Q: The target is a fungal hypervirulence associated protein TUDOR domain-containing protein: MSSPKYMEGQKVEYHPIGGEHSSRTSTSTGKIIRVITEPDAAGSARVTVNASPHDPRYEIENDNTGKRSAVKEDNIERAIE

The starting antibody Fv, numbered sequentially along each chain, is: VH: QVQLVQSGAEVKKPGSSVKVSCKASGGSLSYSAVSWVRQAPGQGLEWMGWIVPYFQKTNYAQKFQGRVIITADESSNTAYMELNSLKSEDTAVYYCAKNSHLTSRDPDSHSVFLLGIWGQGTMVTVSS VL: DIVLTQTPLSLPVSLGDQASISCRSSQSLVDSSGNNVLHWYLQKPGQSPKLLIYKASNRVSGVPDRFSGSGSGTDFTLKISRVEAEDLGVYFCSQSLQLFRYTFGAGTKLELK

Modelled complex:
């Protein structure tokens, strides 16, 4: 399935601290509150992300901390709801 | 910035069907939920269902299950609500609405889903 | 389903009065993050609903400060400190605890005496 793979409202297991080494970090769970497909500010820190339909960003609210961060699709391990 | 423009008013006979369109401009409908809400004359707001167009995923209120079909055409950036087997009590204004992220001055709105953008409404009158 | 009960259904006022509208939920509207996901809309005659207050107490930018929301859990209140003519219409509470399944109170019509 091509990008985007995930939709608003889905619960996911993901790596909040991103990068190409994200598979070596612990995962968290959260809820996708936005699917970002164009350049925009995202997350609690309002960092600009250079998103497109083929390279989306997911603004996710962390279940434990309540903080929002925008992650790449590869940082999402799976939908859990 | 996103705007939702709905199709025009319709007069229908009992037992027929209606299909209302909701076209977006200024942004894509594909990746967020589009909801349909109706309001009978002098009455409150009644949620009918939602669709996320890209995923073709829908959910309907139990009251309308089996009578409502919500669809979307991504190429035209348009959502549709079809209500079948119309009765006089289906006379109402039908709205499409979508989740929106409010301006940067409302950052706490990003932690919840809100119907912040509404179409102008489509009056559907069912009479014999 | 979550039932929202608004009182009163009709609220006659004179301009300059304080107005108070109640919304009671059949179950708690606190989500897993601790947010009260209860919102207030105003529908003026002939118009679509417009969001005024989100998450019980957060005023949308541009909404006058005479509007205030309060409450938590199951009991919520919208207050207007000094009613102006532009405030007349029907007020709805709405919940978004259930994903995209937005249910509404029956509405409170704020109207001149």
């Amino acid at each position: 399935m091509s990008s985007p793979k995930y939709m608003e409202g889905q619960k996911v297991e993901y790596h909040p601290i991103g990068g190409e080494h994200s598979s070596r970090t612990s995962t968290s769970t959260g809820k996708i509150i936005r699917v970002i497909t164009e350049p925009d500010a995202a997350g609690s820190a309002r960092v600009t992300v250079n998103a497109s339909p083929h390279d989306p960003r997911y603004e996710i609210e962390n279940d434990n901390t309540g903080k929002r961060s925008a992650v790449k699709e590869d940082n999402i391990e799976r939908a859990i709801e | 910035q996103v705007q939702l423009v709905q199709s025009g008013a319709e007069v229908k006979k009992p037992g027929s069907s209606v299909k209302v369109s909701c076209k977006a401009s200024g942004g894509s409908l594909s990746y967020s939920a589009v909801s349909w809400v109706r309001q009978a004359p002098g009455q409150g707001l009644e949620w009918m269902g939602w669709i996320v167009p890209y995923f073709q995923k829908t959910n309907y209120a139990q009251k309308f299950q089996g009578r409502v079909i919500i669809t979307a055409d991504e190429s035209s950036n348009t959502a549709y609500m079809e209500l079948n087997s119309l009765k006089s009590e289906d006379t109402a204004v039908y709205y499409c609405a979508k989740n929106s992220h409010l301006t940067s001055r409302d950052p706490d709105s990003h932690s919840v889903f809100l119907l912040g953008i509404w179409g102008q409404g489509t009056m559907v009158t069912v009479s014999s | 389903d979550i039932v929202l009960t608004q009182t009163p259904l009709s609220l006659p006022v004179s301009l300059g009065d304080q107005a108070s509208i109640s919304c009671r939920s059949s179950q708690s509207l606190v989500d897993s993050s601790g947010n009260n996901v209860l919102h207030w809309y105003l529908q003026k005659p002939g118009q679509s609903p417009k969001l005024l207050i989100y998450k019980a107490s957060n005023r949308v930018s541009g909404v006058p400060d005479r509007f205030s929301g309060s409450g938590s859990g199951t009991d919520f209140t919208l207050k207007i400190s000094r009613v102006e003519a532009e405030d007349l219409g029907v007020y709805f509470c709405s919940q978004s605890l259930q994903l995209f399944r937005y249910t509404f109170g029956a509405g409170t019509k704020l109207e001149l005496k």

A: All structures and outcomes here are computed predictions, untested by experiment.

Q: Predict what heavy Y31->N, heavy F113->S and light S33->N do to target engagement.

A: Probably far weaker engagement, with no reliable pose. Originally, heavy Y31 in CDR-H1 rests against target P4, V35 and T37, heavy F113 in CDR-H3 covers target E8, G9 and I33, and light S33 in CDR-L1 hydrogen-bonds to target E61. Losing two aromatic rings plausibly removes too much packing. The start remains the reference.

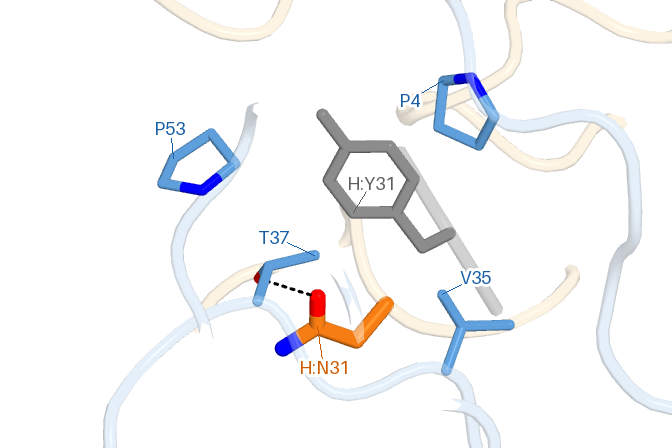
Heavy Y31->N near target P4, V35 and T37, with the old side chain gray, the new orange and the target blue. In every panel, a dashed line is a polar contact in that particular model; the discussion ignores those that don't recur across predictions.

Q: Tell me if heavy Y31->K with light L99->I compromises binding.

A: Yes, predicted binding suffers badly, and the pose is uncertain. Lysine puts a charge where tyrosine meets a largely nonpolar patch. Isoleucine branches closer to the backbone than light L99, which lies against target G9 from CDR-L3. Either could be responsible.

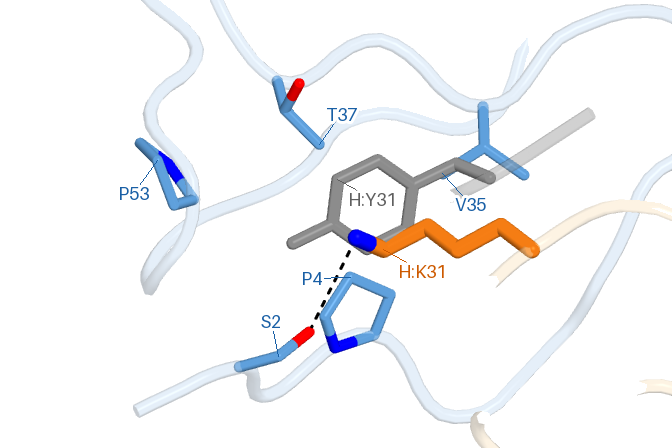
Heavy Y31->K beside target P4, V35 and T37.

Q: True or false: with heavy S32->T, D106->G and D108->G, the binder no longer binds as well as the reference.

A: False; it is predicted to bind better, and becomes the reference. Heavy T32 presses against target E8, which serine only grazes. Neither CDR-H3 position holds the target before or after, but glycines remove charge and may let the loop resettle. The pose shifts, adding hydrogen bonds from heavy Y31, T103 and S111 to target E8, R68 and K31 respectively. Heavy W50 and K57 slip from target M7, and light S33 loses its bond.

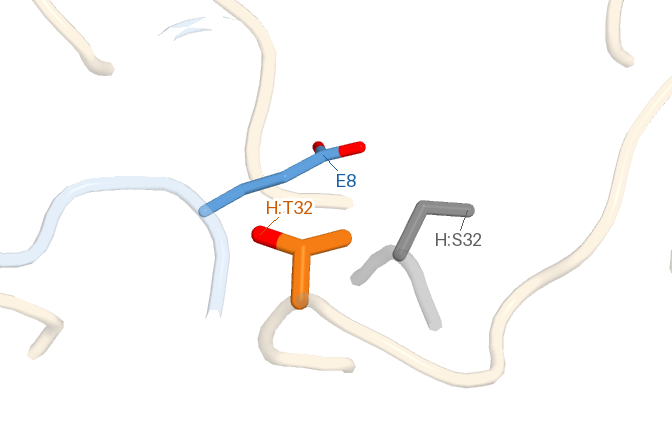
Heavy S32->T next to target E8.

Q: Hypothetically, would heavy T103->K and H110->L, both in CDR-H3, make binding worse or better?

A: Worse, by prediction. Heavy T103 hydrogen-bonds to target R68, whereas lysine ends up near target R46, which probably repels it. Heavy H110 bonds to the backbone of target D63; leucine's side chain cannot, and only skims target E61 and G66. The pose moves too.

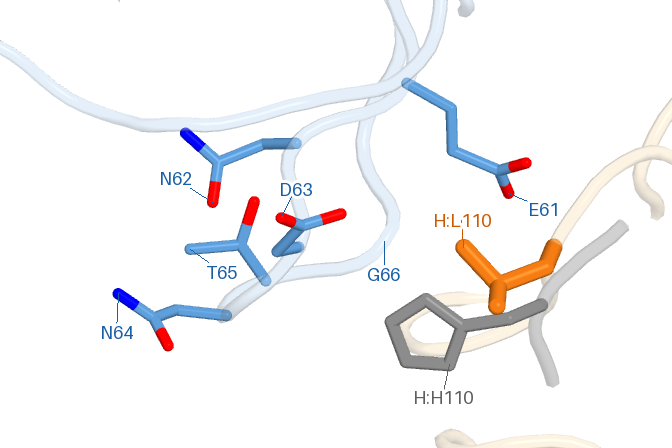
Heavy H110->L along target E61 to G66.

Q: How would you describe the impact of heavy T103->R and F113->D on binding?

A: Strongly negative, most likely. In a shifted pose, arginine bonds to the backbone of target A41 but sits near positive target R34 and R46. Aspartate gives up the ring's contacts with target E8, G9, K31 and I33, and approaches E8's negative charge. Both swaps bring like charges together.

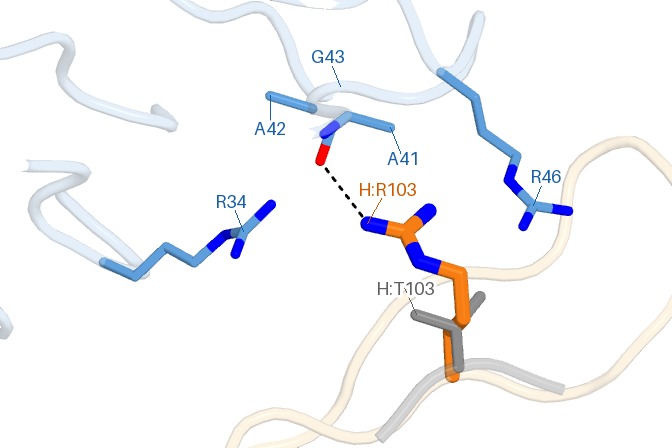
Heavy T103->R near target R34, A41 and R46, with the old binder laid onto the new pose.

Q: Predict the consequence of heavy V52->F and K57->F in CDR-H2.

A: Probably much weaker engagement; no dependable pose emerges. In the reference, heavy V52 nestles against target M7 and heavy K57 just brushes it. Methionine generally suits aromatic neighbours, but two added rings may crowd this spot.

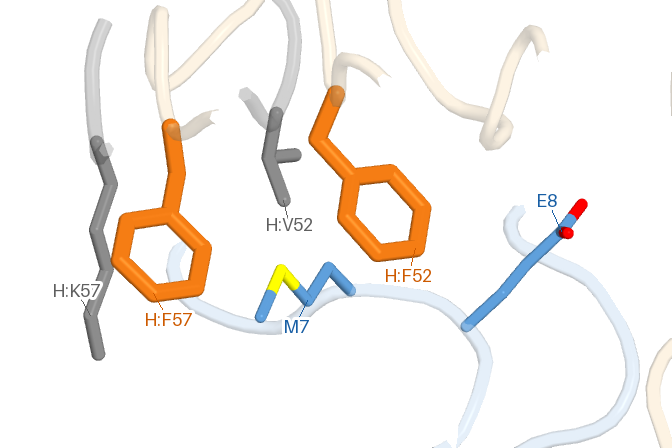
Heavy V52->F and K57->F around target M7 and E8.

Q: Do heavy F113->H, light L99->D and light F100->I compromise binding?

A: Yes, severely in the prediction, leaving the pose unresolved. In the reference, heavy F113 and light L99 flank target G9, and light F100 leans on target M7. Making the first two more polar and removing the third's ring plausibly erodes a shared hydrophobic surface.

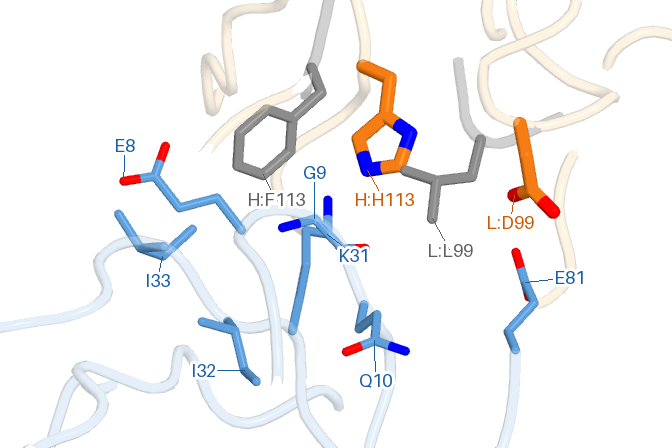
Heavy F113->H and light L99->D near target G9, Q10 and I33, with the variant laid onto the earlier pose.

Q: True or false: heavy S100->T with light S33->A leaves the binder behind the reference.

A: False; modelled binding improves, making this the reference. Light A33 settles against target D63, which serine hardly reaches, and nearby light D31 gains a salt bridge to target K31. Dropping the hydroxyl may allow a closer fit. Heavy position 100, in CDR-H3, has no lasting target contact either way, though it could help indirectly.

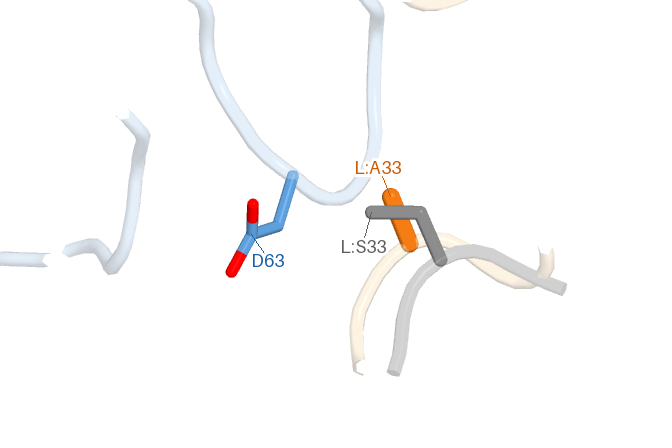
Light S33->A beside target D63.

Q: Would heavy N99->K and light L99->P make binding worse or better?

A: Far worse, as modelled. In CDR-H3, lysine bonds to the backbone of target E8, which asparagine only grazes. But proline abandons leucine's contacts with target G9 and E81, heavy Y31 and F113 lose their packing against target E8, and light S32 loses its bond to target D63. The new bond apparently cannot compensate.

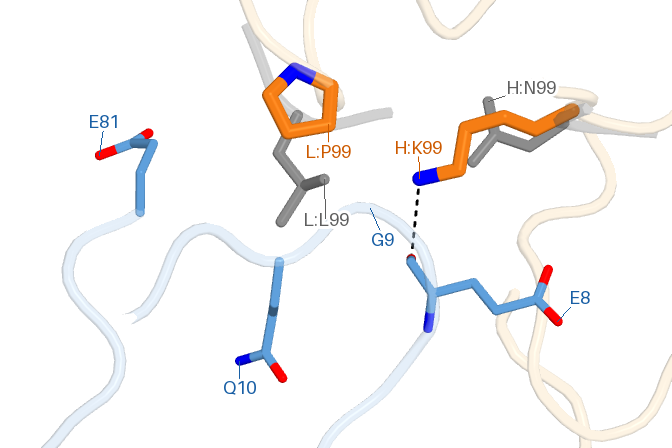
Light L99->P and heavy N99->K near target E8, G9 and E81.

Q: What is the impact of heavy S109->R and light F100->Y?

A: Negligible, most likely, so the reference stays. Tyrosine keeps the ring against target M7 and adds a bond to the backbone of target E8. In CDR-H3, arginine loses serine's faint touch on target G66, and neighbouring heavy H110 loses its bond there. Gains and losses may cancel.

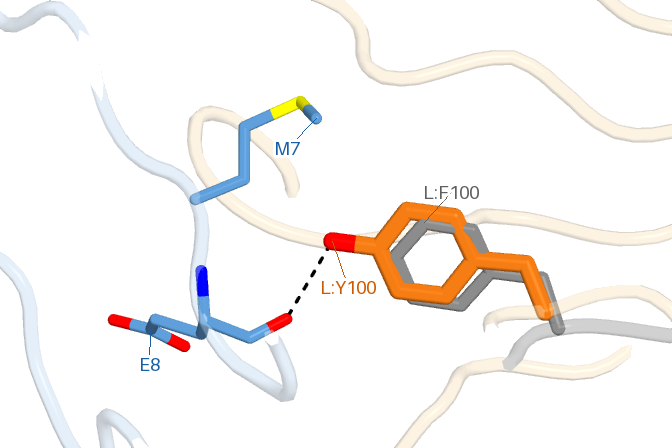
Light F100->Y beside target M7 and E8.

Q: Predict the consequence of heavy T103->S, heavy H110->K and light L99->V.

A: Probably weaker engagement. Serine loses threonine's bond to target R68. Histidine bonds to the backbone of target N62, D63 and G66, and lysine keeps only the bond to D63. The shorter valine scarcely reaches target G9, and the light D31 salt bridge disappears. With losses at every site, no single swap can be blamed.

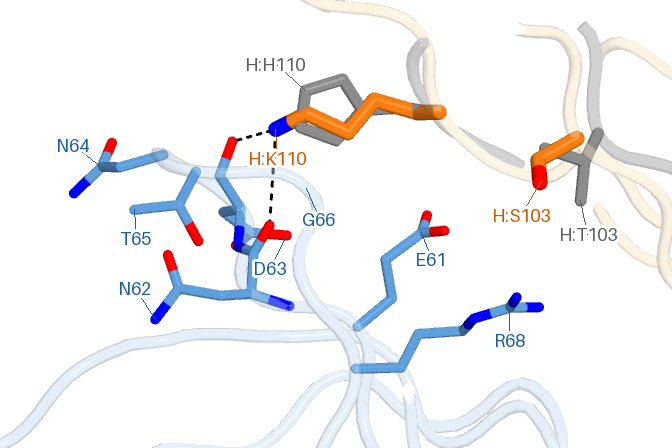
Heavy H110->K and T103->S near target D63, G66 and R68.

Q: Tell me if light A33->S with light L99->V compromises binding.

A: Yes, predicted binding falls sharply. Serine only brushes target D63, where alanine sits snugly, and valine leaves target G9 and E81. The light D31 salt bridge goes, as does heavy S111's bond to target R68. Leucine's reach seems useful, though these swaps are not separated.

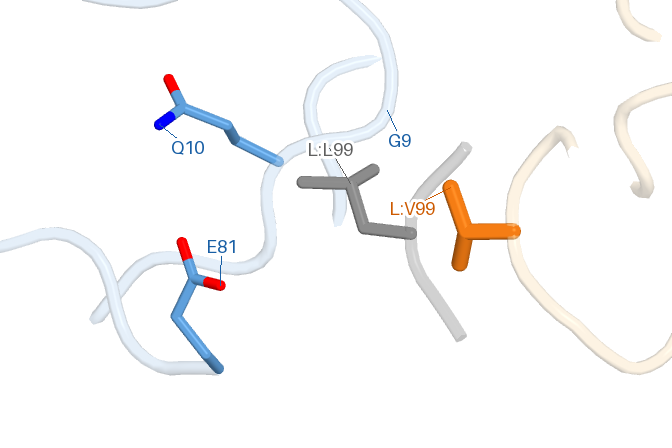
Light L99->V near target G9, Q10 and E81.

Q: True or false: with heavy T103->E and S111->K, the binder falls short of the reference.

A: True; it is expected to bind far less well, with no trustworthy pose. Glutamate might seem a natural partner for target R68, which heavy T103 bonds to. However, heavy S111 in CDR-H3 bonds to target K31, E61 and R68, and a long, positive lysine could disrupt that compact network.

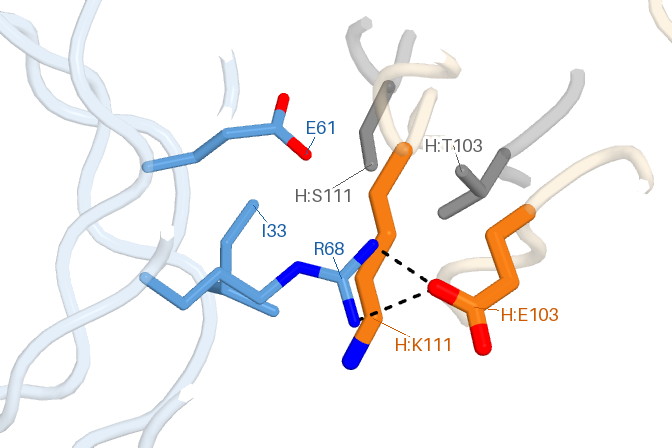
Heavy S111->K and T103->E near target I33, E61 and R68.

Q: Hypothetically, would heavy P53->M and H110->K make binding worse or better?

A: Better, by prediction, and this design becomes the reference. Lysine trades histidine's contacts for bonds to the backbone of target D63 and N64; its amine may suit that loop's carbonyls. Heavy position 53 in CDR-H2 stays off the target, though removing proline could relax the loop. The same lysine appears in an earlier, weaker design, so its benefit is uncertain and may depend on context.

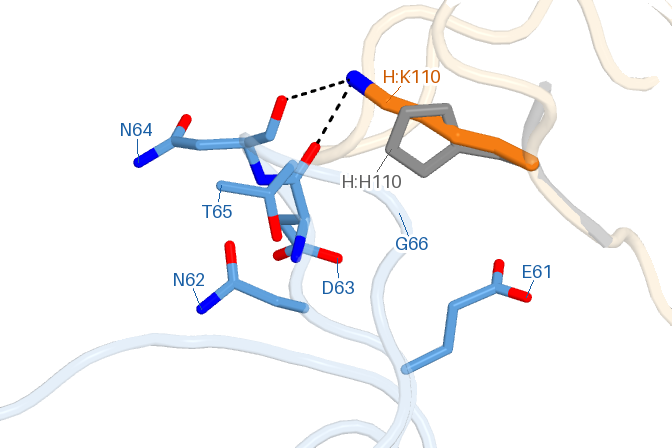
Heavy H110->K along target E61 to G66.

Q: How would you describe the impact of heavy T32->S and K110->H?

A: Negative, most likely. Serine still hydrogen-bonds to target E8, but lacks threonine's packing and its bond to that residue's backbone. Histidine bonds to target E61 instead of D63 and N64. Heavy Y31, Y54 and F55 also lose contacts with target E8, S3 and Y6 respectively, suggesting a wider loosening.

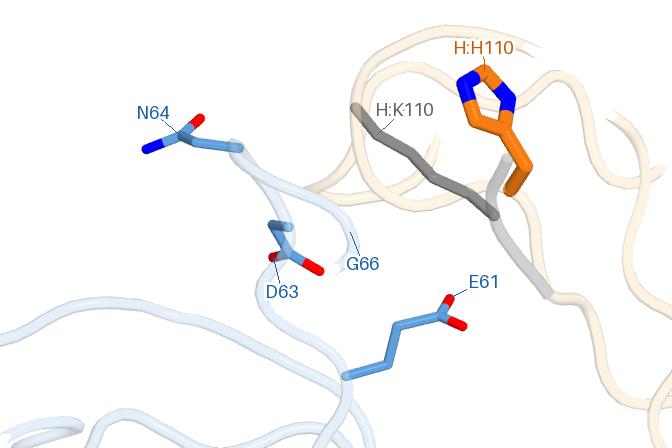
Heavy K110->H near target E61, D63 and N64.

Q: Predict the consequence of heavy N99->D and light L97->V.

A: Probably much weaker engagement. Aspartate loses asparagine's slight contact with target E8, perhaps through repulsion. In CDR-L3, valine grazes target K11 just as leucine does. Heavy T32 and Y54 lose bonds to the target backbone, and light L99 leaves target Q10. The swapped residues' own contacts hardly explain so large a drop.

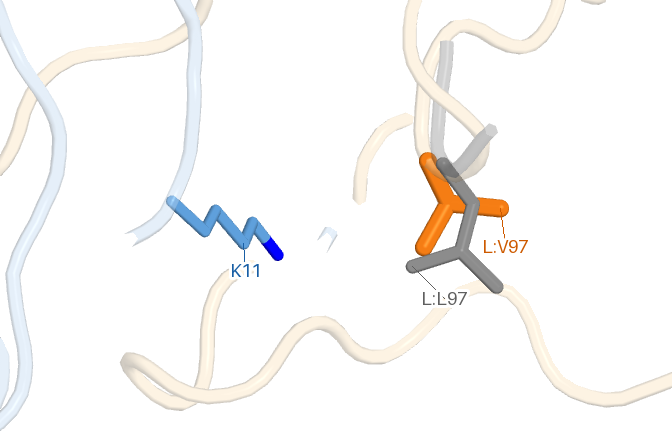
Light L97->V beside target K11.

Q: Do heavy Y31->N and K110->R compromise binding?

A: Yes, greatly, according to the prediction. Arginine keeps lysine's bonds and adds contact with target T65 and G66. Asparagine bonds to the backbone of target V35 but forfeits tyrosine's spread across target P4, E8, V35 and T37, while heavy T32 and Y54 lose bonds to the target backbone. The missing ring is the likelier cause.

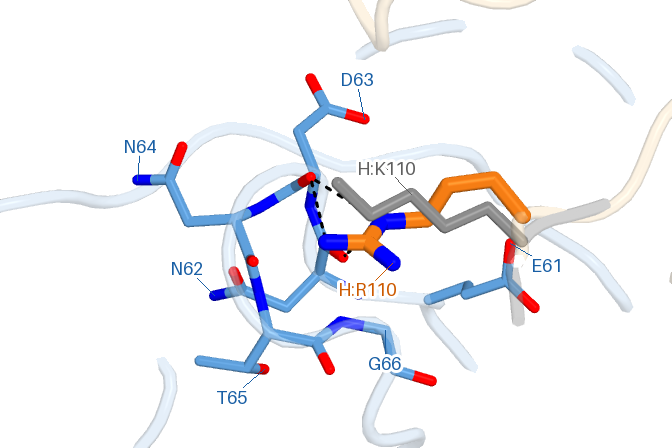
Heavy K110->R along target E61 to G66.

Q: True or false: with heavy V52->L and light N35->W, the binder no longer matches the reference.

A: True; computed binding is far weaker. Leucine meets target M7 as valine does, while tryptophan in CDR-L1 loses asparagine's faint contact with target K31. Heavy S109 picks up target E61 and D63, but heavy K110 loses both its bonds and heavy T32 loses its bond to target E8. The added bulk may displace neighbouring loops.

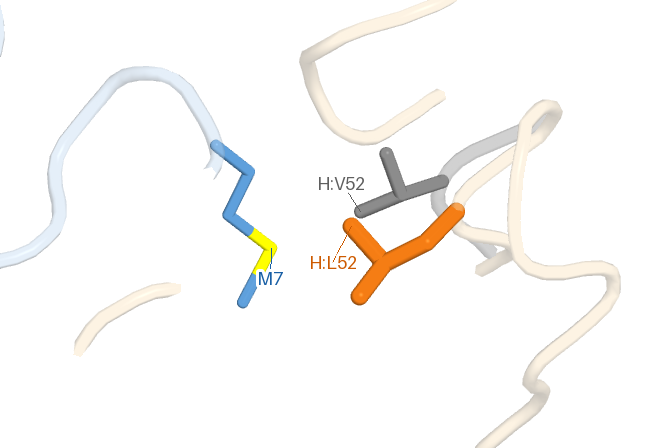
Heavy V52->L against target M7.

Q: Which design comes out best overall?

A: The one carrying heavy S32->T, P53->M, S100->T, D106->G, D108->G and H110->K, plus light S33->A. It is predicted to bind far better than the start, with a confidently modelled interface: VH: QVQLVQSGAEVKKPGSSVKVSCKASGGSLSYTAVSWVRQAPGQGLEWMGWIVMYFQKTNYAQKFQGRVIITADESSNTAYMELNSLKSEDTAVYYCAKNTHLTSRGPGSKSVFLLGIWGQGTMVTVSS VL: DIVLTQTPLSLPVSLGDQASISCRSSQSLVDSAGNNVLHWYLQKPGQSPKLLIYKASNRVSGVPDRFSGSGSGTDFTLKISRVEAEDLGVYFCSQSLQLFRYTFGAGTKLELK

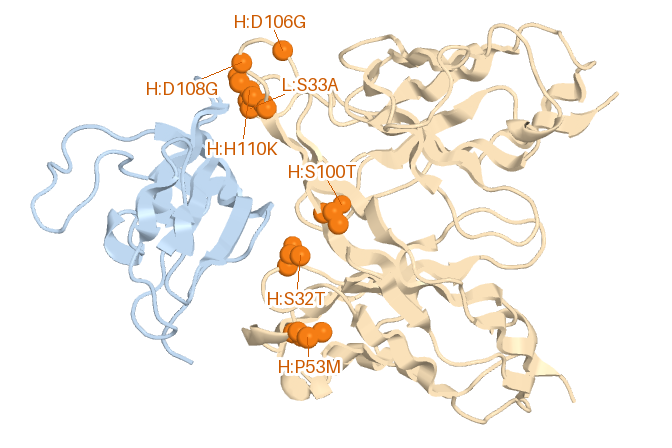
The final complex, with the target pale blue, the binder pale orange and side chains that differ from the start as orange spheres.

Q: What does this target want from a binder?

A: The predictions favor aromatic and hydrophobic cover for target P4 to Q10, I33 and V35. That means rings at heavy Y31, Y54, F55 and F113 and light F100, a compact heavy V52, and leucine's reach at light 99. Heavy T32 helps hold target E8.

On the polar side, they favor small hydroxyl residues at heavy T103 and S111 for target R68 and E61, and a hydrogen-bond donor such as heavy K110 for the backbone of target D63 and N64. Light D31 pairs with target K31, while the small light S32 and A33 fit against target D63.

They disfavor removing the rings at heavy 31 and 113, replacing light L99, enlarging heavy V52, and placing like charges near target R46 or E8. Every design combines swaps, so each preference remains an inference.